Nanobody replacements at the surface of a TetR family regulator

The target, a putative TetR family transcriptional regulator from Sphingomonadaceae: MARIQGLSQREQNKRNMRHAILKAARAKFEHAGIADTTMDEIAVAADVSRATLYNYFPSRSDIVAALVERMDDDFIALIYRHCDQPGSTAERIVALFTASARALEADADVTRRLVGISWQGWGGDIGVSRISRLMDAFVRLLGGPHGADDVRKDVDVRLIAEMLVSVYVGVIHNWYSADAYPLEKRLAAAGRVIAESVLAR

The starting nanobody: EVQLVESGGGVVQPGGSLRLSCVASRIIFDLSVMAWYRQTPGNQRDWLATIGAYWYIEYADSVKGRFTVSRDNAKNTVYLQMNSLRPEDTALYYCRDLFNMYWGQGTLVTVSS

Here is the predicted structure of the unmutated complex.
Amino acid sequence: MARIQGLSQREQNKRNMRHAILKAARAKFEHAGIADTTMDEIAVAADVSRATLYNYFPSRSDIVAALVERMDDDFIALIYRHCDQPGSTAERIVALFTASARALEADADVTRRLVGISWQGWGGDIGVSRISRLMDAFVRLLGGPHGADDVRKDVDVRLIAEMLVSVYVGVIHNWYSADAYPLEKRLAAAGRVIAESVLAR
Amino acid sequence: EVQLVESGGGVVQPGGSLRLSCVASRIIFDLSVMAWYRQTPGNQRDWLATIGAYWYIEYADSVKGRFTVSRDNAKNTVYLQMNSLRPEDTALYYCRDLFNMYWGQGTLVTVSS
């Protein structure tokens, strides 16, 4: 990640404006939902002209795509925070799944809608990139402290990571798809079950 | 060179409040994932809270409900609001960019009666 190199003032101002627009859009989506929020409403909420908004984001779909990309970055950050935790690999998987559910439910109105939108794009080039990034994060989690000792070696680690991604994403999608889905209970339980399949014999 | 400068520490009575600040320089702050840690003498640094660039906020169980993390991207600053402080919260407090290995010098919080 190239987050250390400084930016020119002009480049920083552009990033600050993009962030302000995305923050305003997220707030509007929380209040009225994605479908009921217009570009004009976002421009007003961000305190920018319509022309300025369109220069940064040609459409509402581009705003949603940018929010989904930032949502994915935070998913990766959440996974990475759990990669270096002490304890067994199984304990890290369960802790990650539980923490993910809690974080998603803390801002459920926005995160549920973003998960739903991202699911519709899962089969295209964007979907392939998202799967690859998540798999790389789970490979790192599997190689964390004590992972060399407690992760099974009779199965390719990339297959194990793919299974973890599939369960993780799938349960989160079930939460999106169903009213009153008990995400923390279900994702934690799924983590316990899948973590048993990861263990060295 | 990345710099992280913590401030806002001090001496406070049990039950009191403090707000810590961490100003970051030479990073792309609006994309950063920031975290707070604390350390007592002879112990490793304990993770307290993380705030992502967009939706991700997480707290350690030991501080959940008492501490609140927030950020102001225009000021390149992350905050830790600490309420209902207890003597066991006495420590050096550090901020960190989660994806970088840089630590600041910390700001001392002392909770004493």

The site is mostly helical. The nanobody's CDR2 lies against target residues Arg70 to Arg81, with its Trp55 among the target's Met71, Phe75 and Leu104. CDR1 reaches toward the target's N-terminus, and CDR3 meets target Ala77, Tyr80 and Arg81. Numbering is sequential along each chain, and every replacement is in the nanobody. All structures and binding outcomes here are predictions, not measurements. Each variant is compared with the parent sequence, meaning the best design so far.

Leu31Gln with Thr50Lys gives a much poorer predicted binder. No reliable pose emerges. In the parent, Leu31 rests against target Arg15 and Thr50 grazes target Arg81. A lysine there might be repelled, but the two effects cannot be separated.

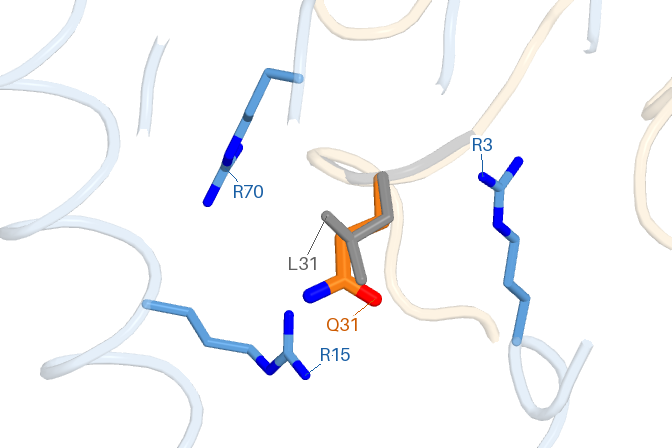
Leu31Gln laid onto the parent's pose near target Arg3, Arg15 and Arg70, with the old side chain gray, the new one orange and target residues blue. Here and below, any dashes link polar atoms that lie close in one sampled model; some don't hold up in repeat predictions, and the text doesn't count them.

Gly52Arg is expected to be a much weaker binder, with no dependable pose. Gly52 sits just beside target Asp74, and there is probably too little room for a long side chain, even one of complementary charge.

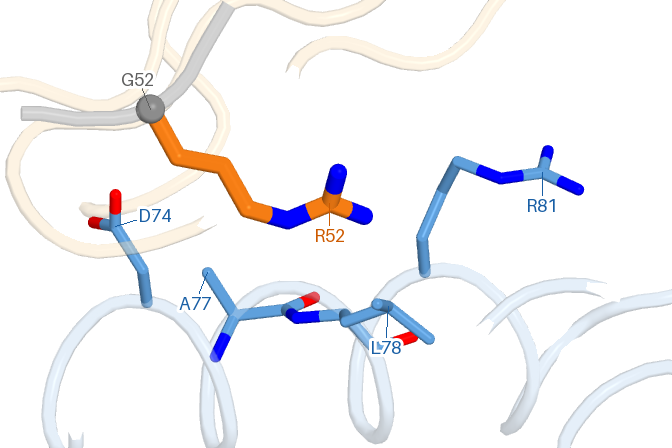
Gly52Arg laid onto the parent's pose, with target Asp74, Ala77, Leu78 and Arg81.

Arg26Leu plus Asn100Trp is a far poorer predicted binder. Both original residues only brush target Ile4. Leu26 skims target Gln12 and Trp100 settles against target Ala2 and Gln5, while the nanobody's Glu58 loses its salt bridge to target Arg81. Contact with a probably flexible tail may be poor compensation.

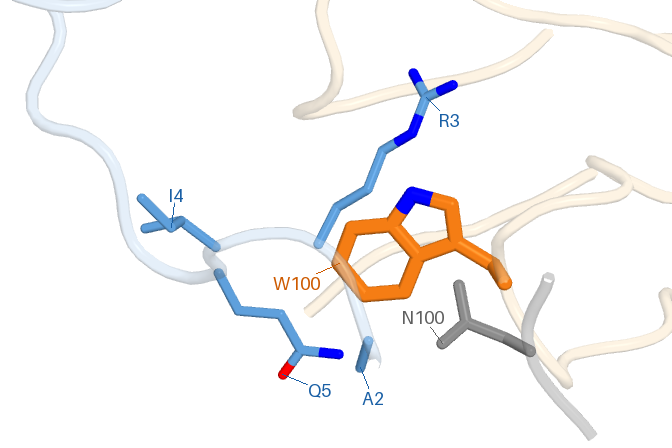
Asn100Trp beside target Ala2, Arg3, Ile4 and Gln5.

Ile28Leu leaves predicted binding about the same, and the parent stays. Leucine keeps the contacts with target Leu7 and Arg15 but loses those with target Arg3, including a backbone hydrogen bond, which suggests that bond matters little.

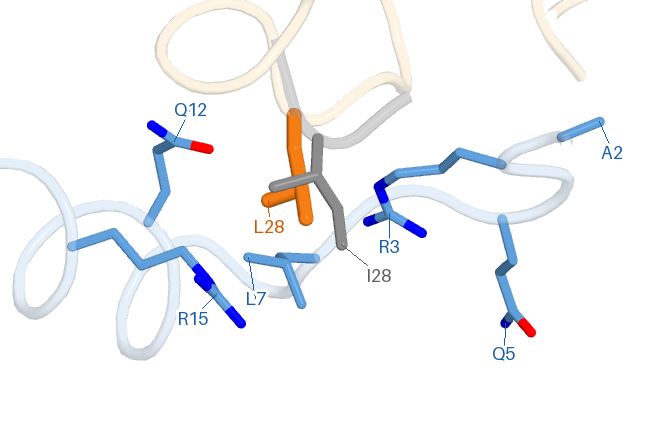
Ile28Leu among target Arg3, Leu7, Gln12 and Arg15.

Phe99Leu is a better predicted binder and becomes the parent sequence. Phenylalanine lies against target Ala77 and Tyr80, whereas leucine contacts Asp73, Ile76 and Ala77, a turn earlier along that helix. The nanobody's Val33 also reaches target Asp74, and its Arg96 pairs with target Asp84. The smaller side chain may let the surrounding surface seat better.

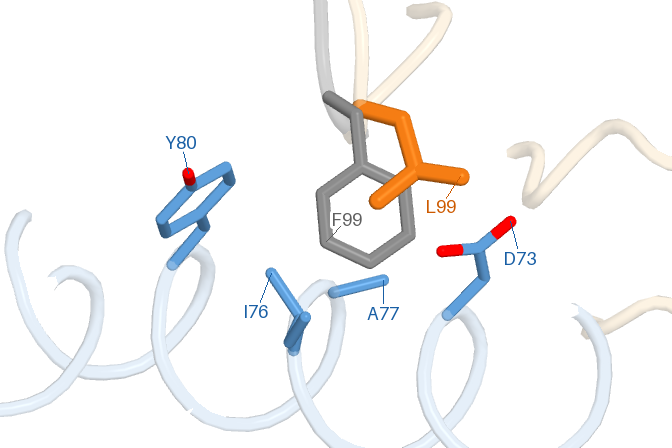
Phe99Leu with target Asp73, Ile76, Ala77 and Tyr80, the old binder laid onto the new pose.

With Tyr56Ala and Leu99Ile, the nanobody is expected to bind much more weakly. It has no trustworthy pose. Alanine removes a ring that covers target Asp74 and Leu78, and isoleucine branches closer to the backbone than leucine does. Either could spoil the fit.

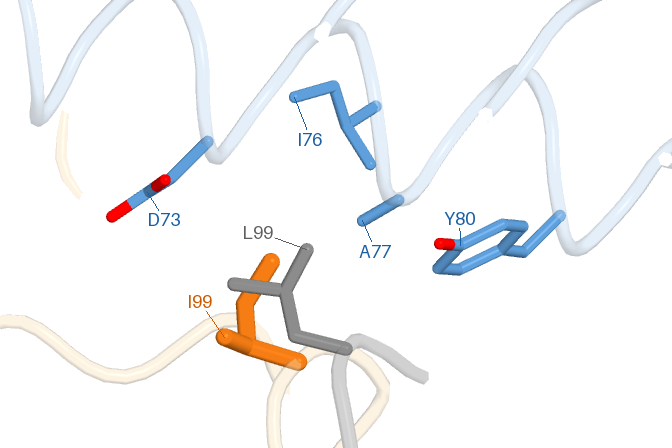
Leu99Ile near target Asp73, Ile76, Ala77 and Tyr80.

Gly52Asn with Leu99Ile also yields a much poorer predicted binder, again without a settled pose. Crowding next to target Asp74 would explain both replacements of Gly52, but Ile99 is likewise common to two such outcomes, so the cause stays open.

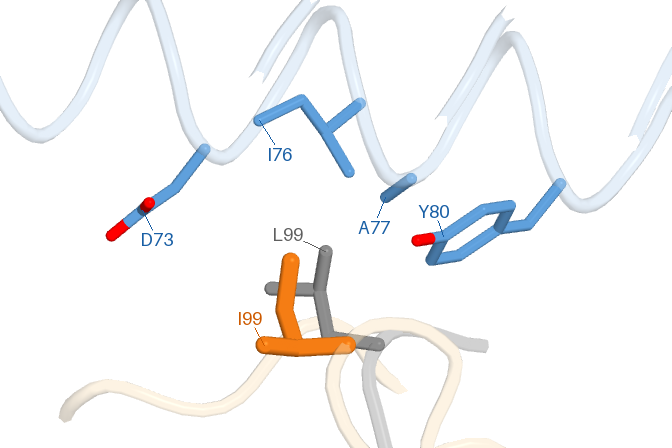
Leu99Ile in this variant, alongside target Asp73, Ile76, Ala77 and Tyr80.

Leu31Asp together with Tyr54Ala is expected to be a stronger binder, and both are carried forward. Where Leu31 simply leans on target Arg70, aspartate forms salt bridges with target Arg18 and Arg70. Ala54 gives up the tyrosine's contact with target Arg26 but still touches target Arg70 and Met71 and keeps its backbone hydrogen bond to Asp74. Charge pairing and reduced bulk are both plausible contributors.

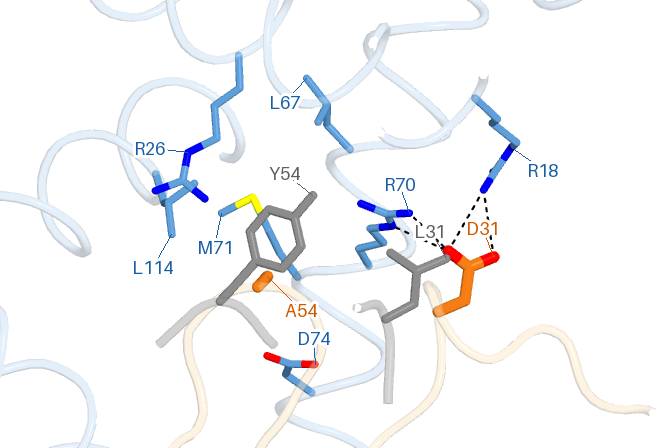
Tyr54Ala and Leu31Asp with target Arg18, Arg26, Arg70, Met71 and Asp74.

Tyr56Phe makes a poorer predicted binder. Phenylalanine still covers target Asp74 and Leu78 and adds Ala103, but without the hydroxyl it cannot hydrogen bond to target Arg81. The backbone bond to Asp74 disappears too, hinting that the loop shifts.

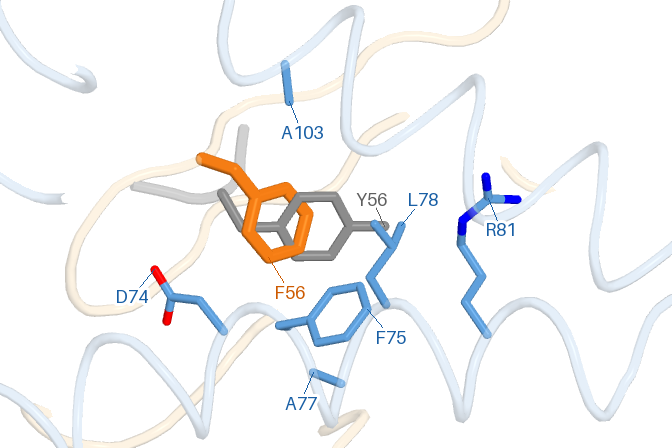
Tyr56Phe among target Asp74, Leu78, Arg81 and Ala103.

Leu98Arg is expected to be a weaker binder. Leucine sits against target Ala77, while arginine makes only glancing contact with target Ala77, Tyr80 and Arg81. A small nonpolar patch next to a positive charge probably suits leucine better.

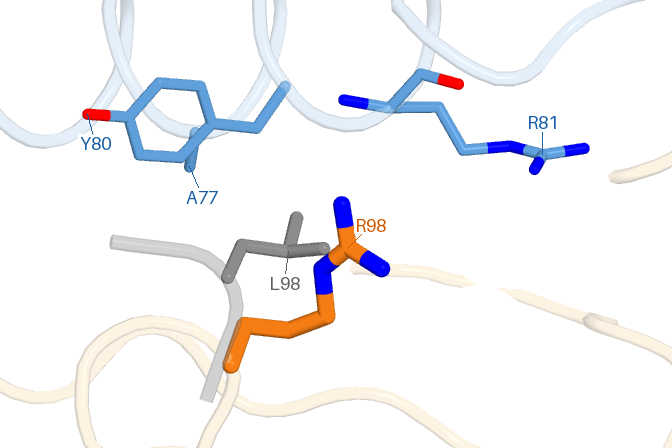
Leu98Arg beside target Ala77, Tyr80 and Arg81.

Combining Asp30Gln and Leu99Arg produces a poorer predicted binder. Gln30 keeps the contact with target His19 and adds hydrogen bonds to target Asn16 and Arg70. Arg99, however, only grazes target Asp73 and Tyr80, with no salt bridge, and the nanobody's Asp31 loses target Arg18. Added hydrogen bonds do not guarantee a gain.

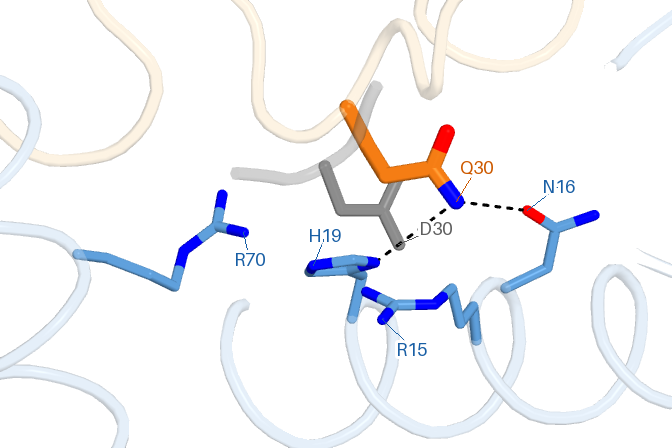
Asp30Gln near target Arg15, Asn16, His19 and Arg70.

Arg26Lys with Asp31Tyr is expected to bind about as well as the parent, which is retained. Lys26 loses a faint contact with the target's tail. Tyr31 trades the salt bridges for a hydrogen bond to target Arg18 and contact with Arg70, so a negative charge seems optional here.

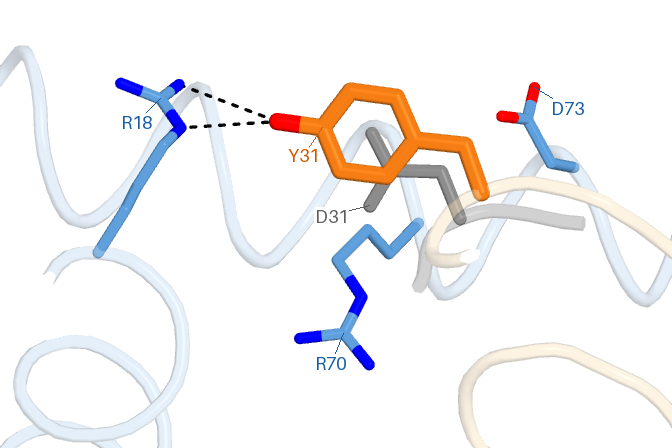
Asp31Tyr with target Arg18, Arg70 and Asp73.

Ala54Arg is a poorer predicted binder. The backbone bond to target Asp74 survives and the side chain reaches target Leu114, but contact with Met71 is lost. The new positive charge lies close to the target's Arg26 and Arg70, making repulsion a likely cause.

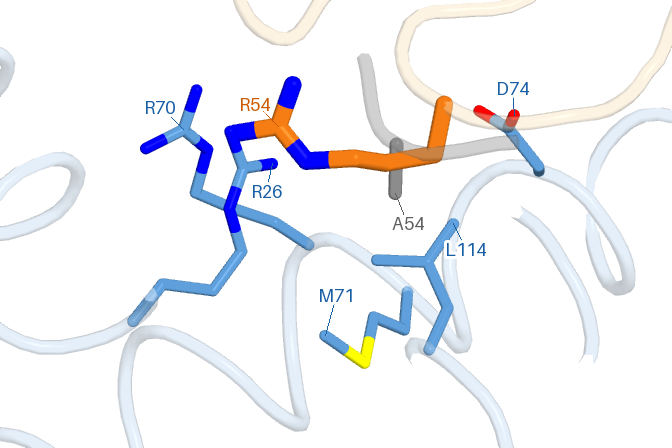
Ala54Arg among target Arg26, Arg70, Met71, Asp74 and Leu114.

Val33Leu plus Tyr56Leu makes no clear difference to predicted binding and is not kept. Leu33 adds target Asp73 to valine's contacts with Asp74 and Ala77. Leu56 loses the hydrogen bond to target Arg81, yet still covers Asp74 and Leu78 and, unlike phenylalanine, keeps the backbone bond to Asp74. The missing hydroxyl may therefore not be the whole explanation for Tyr56Phe.

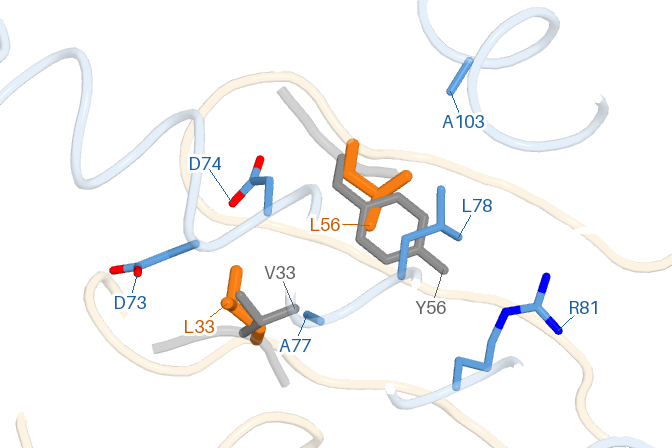
Tyr56Leu and Val33Leu with target Asp73, Asp74, Ala77, Leu78 and Arg81.

Ala53Leu with Tyr56Leu is expected to be a stronger binder and becomes the parent sequence. Leu53 extends alanine's contact with target Arg70 to Asp73, Leu56 behaves as before, and both keep their backbone bonds to target Asp74. The nanobody's framework Asn73 also gains a backbone hydrogen bond with target Arg15. Comparison with the previous variant points toward Leu53 filling space along the helix, though it is never tested alone.

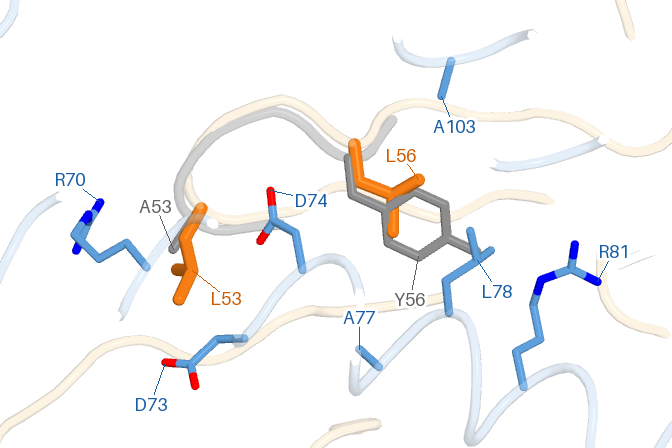
Tyr56Leu and Ala53Leu with target Arg70, Asp73, Asp74, Leu78 and Arg81.

Arg26Gln with Phe29Leu is an equally good predicted binder, so the parent stands. Position 26 only skims the target's tail either way, and Leu29 loses phenylalanine's contact with target Glu11. This edge of the site appears to contribute little.

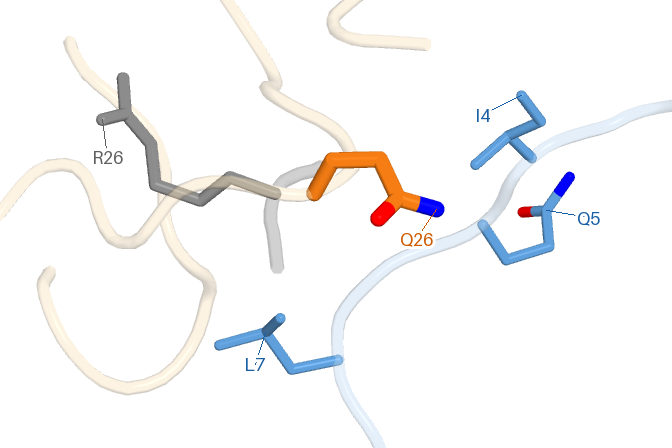
Arg26Gln near target Ile4, Gln5 and Leu7.

Phe29Thr and Leu99Ser together leave expected binding roughly unchanged and are not adopted. Thr29 lets go of target Glu11, and Ser99 only brushes target Ala77 and Tyr80 in place of leucine's fuller contact. The contacts do not explain this tolerance. The earlier gain at position 99 may owe more to removing phenylalanine than to adding leucine.

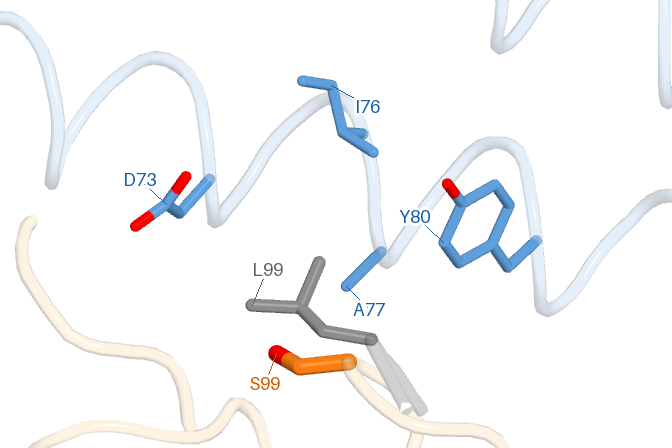
Leu99Ser beside target Asp73, Ile76, Ala77 and Tyr80.

The best design overall carries Leu31Asp, Ala53Leu, Tyr54Ala, Tyr56Leu and Phe99Leu. It has a confidently modelled interface and is expected to be a much stronger binder than the starting nanobody.

Its sequence is: EVQLVESGGGVVQPGGSLRLSCVASRIIFDDSVMAWYRQTPGNQRDWLATIGLAWLIEYADSVKGRFTVSRDNAKNTVYLQMNSLRPEDTALYYCRDLLNMYWGQGTLVTVSS

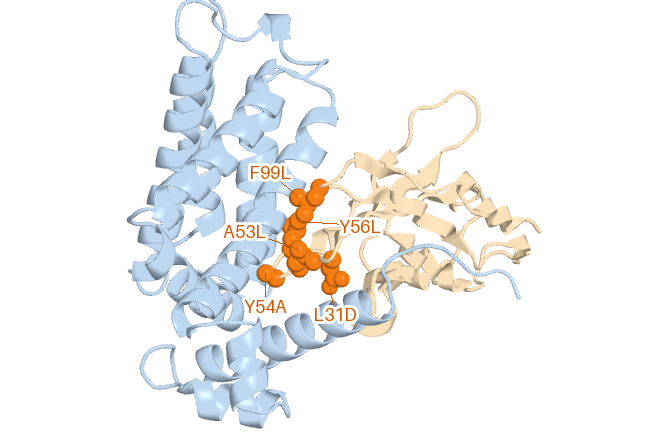
The whole final complex, with the target pale blue, the nanobody pale orange and side chains that differ from the start as orange spheres.

The predictions favor an interface centered on CDR2, whose backbone at positions 53 to 56 hydrogen bonds to target Asp74. Nanobody Trp55, never replaced here, lies against target Met71, Phe75, Ala103 and Leu104. Around it, the favored residues are glycine at 52, leucine at 53, alanine at 54, and leucine or tyrosine at 56 to cover target Leu78. In CDR3, leucine suits position 98 beside target Ala77, and leucine or serine fits at 99.

Charge pairs line the edges of the model: nanobody Glu58 with target Arg81, nanobody Arg96 with target Asp84, and nanobody Asp31 with a nearby target arginine, Arg15 in the best design. Tyrosine also appears acceptable at 31. The predictions disfavor arginine at 52, 54 and 98 and phenylalanine at 56 and 99. Isoleucine or arginine at 99 and alanine at 56 are suspect, though seen only in combinations, and reaching for the target's N-terminal tail shows no predicted benefit.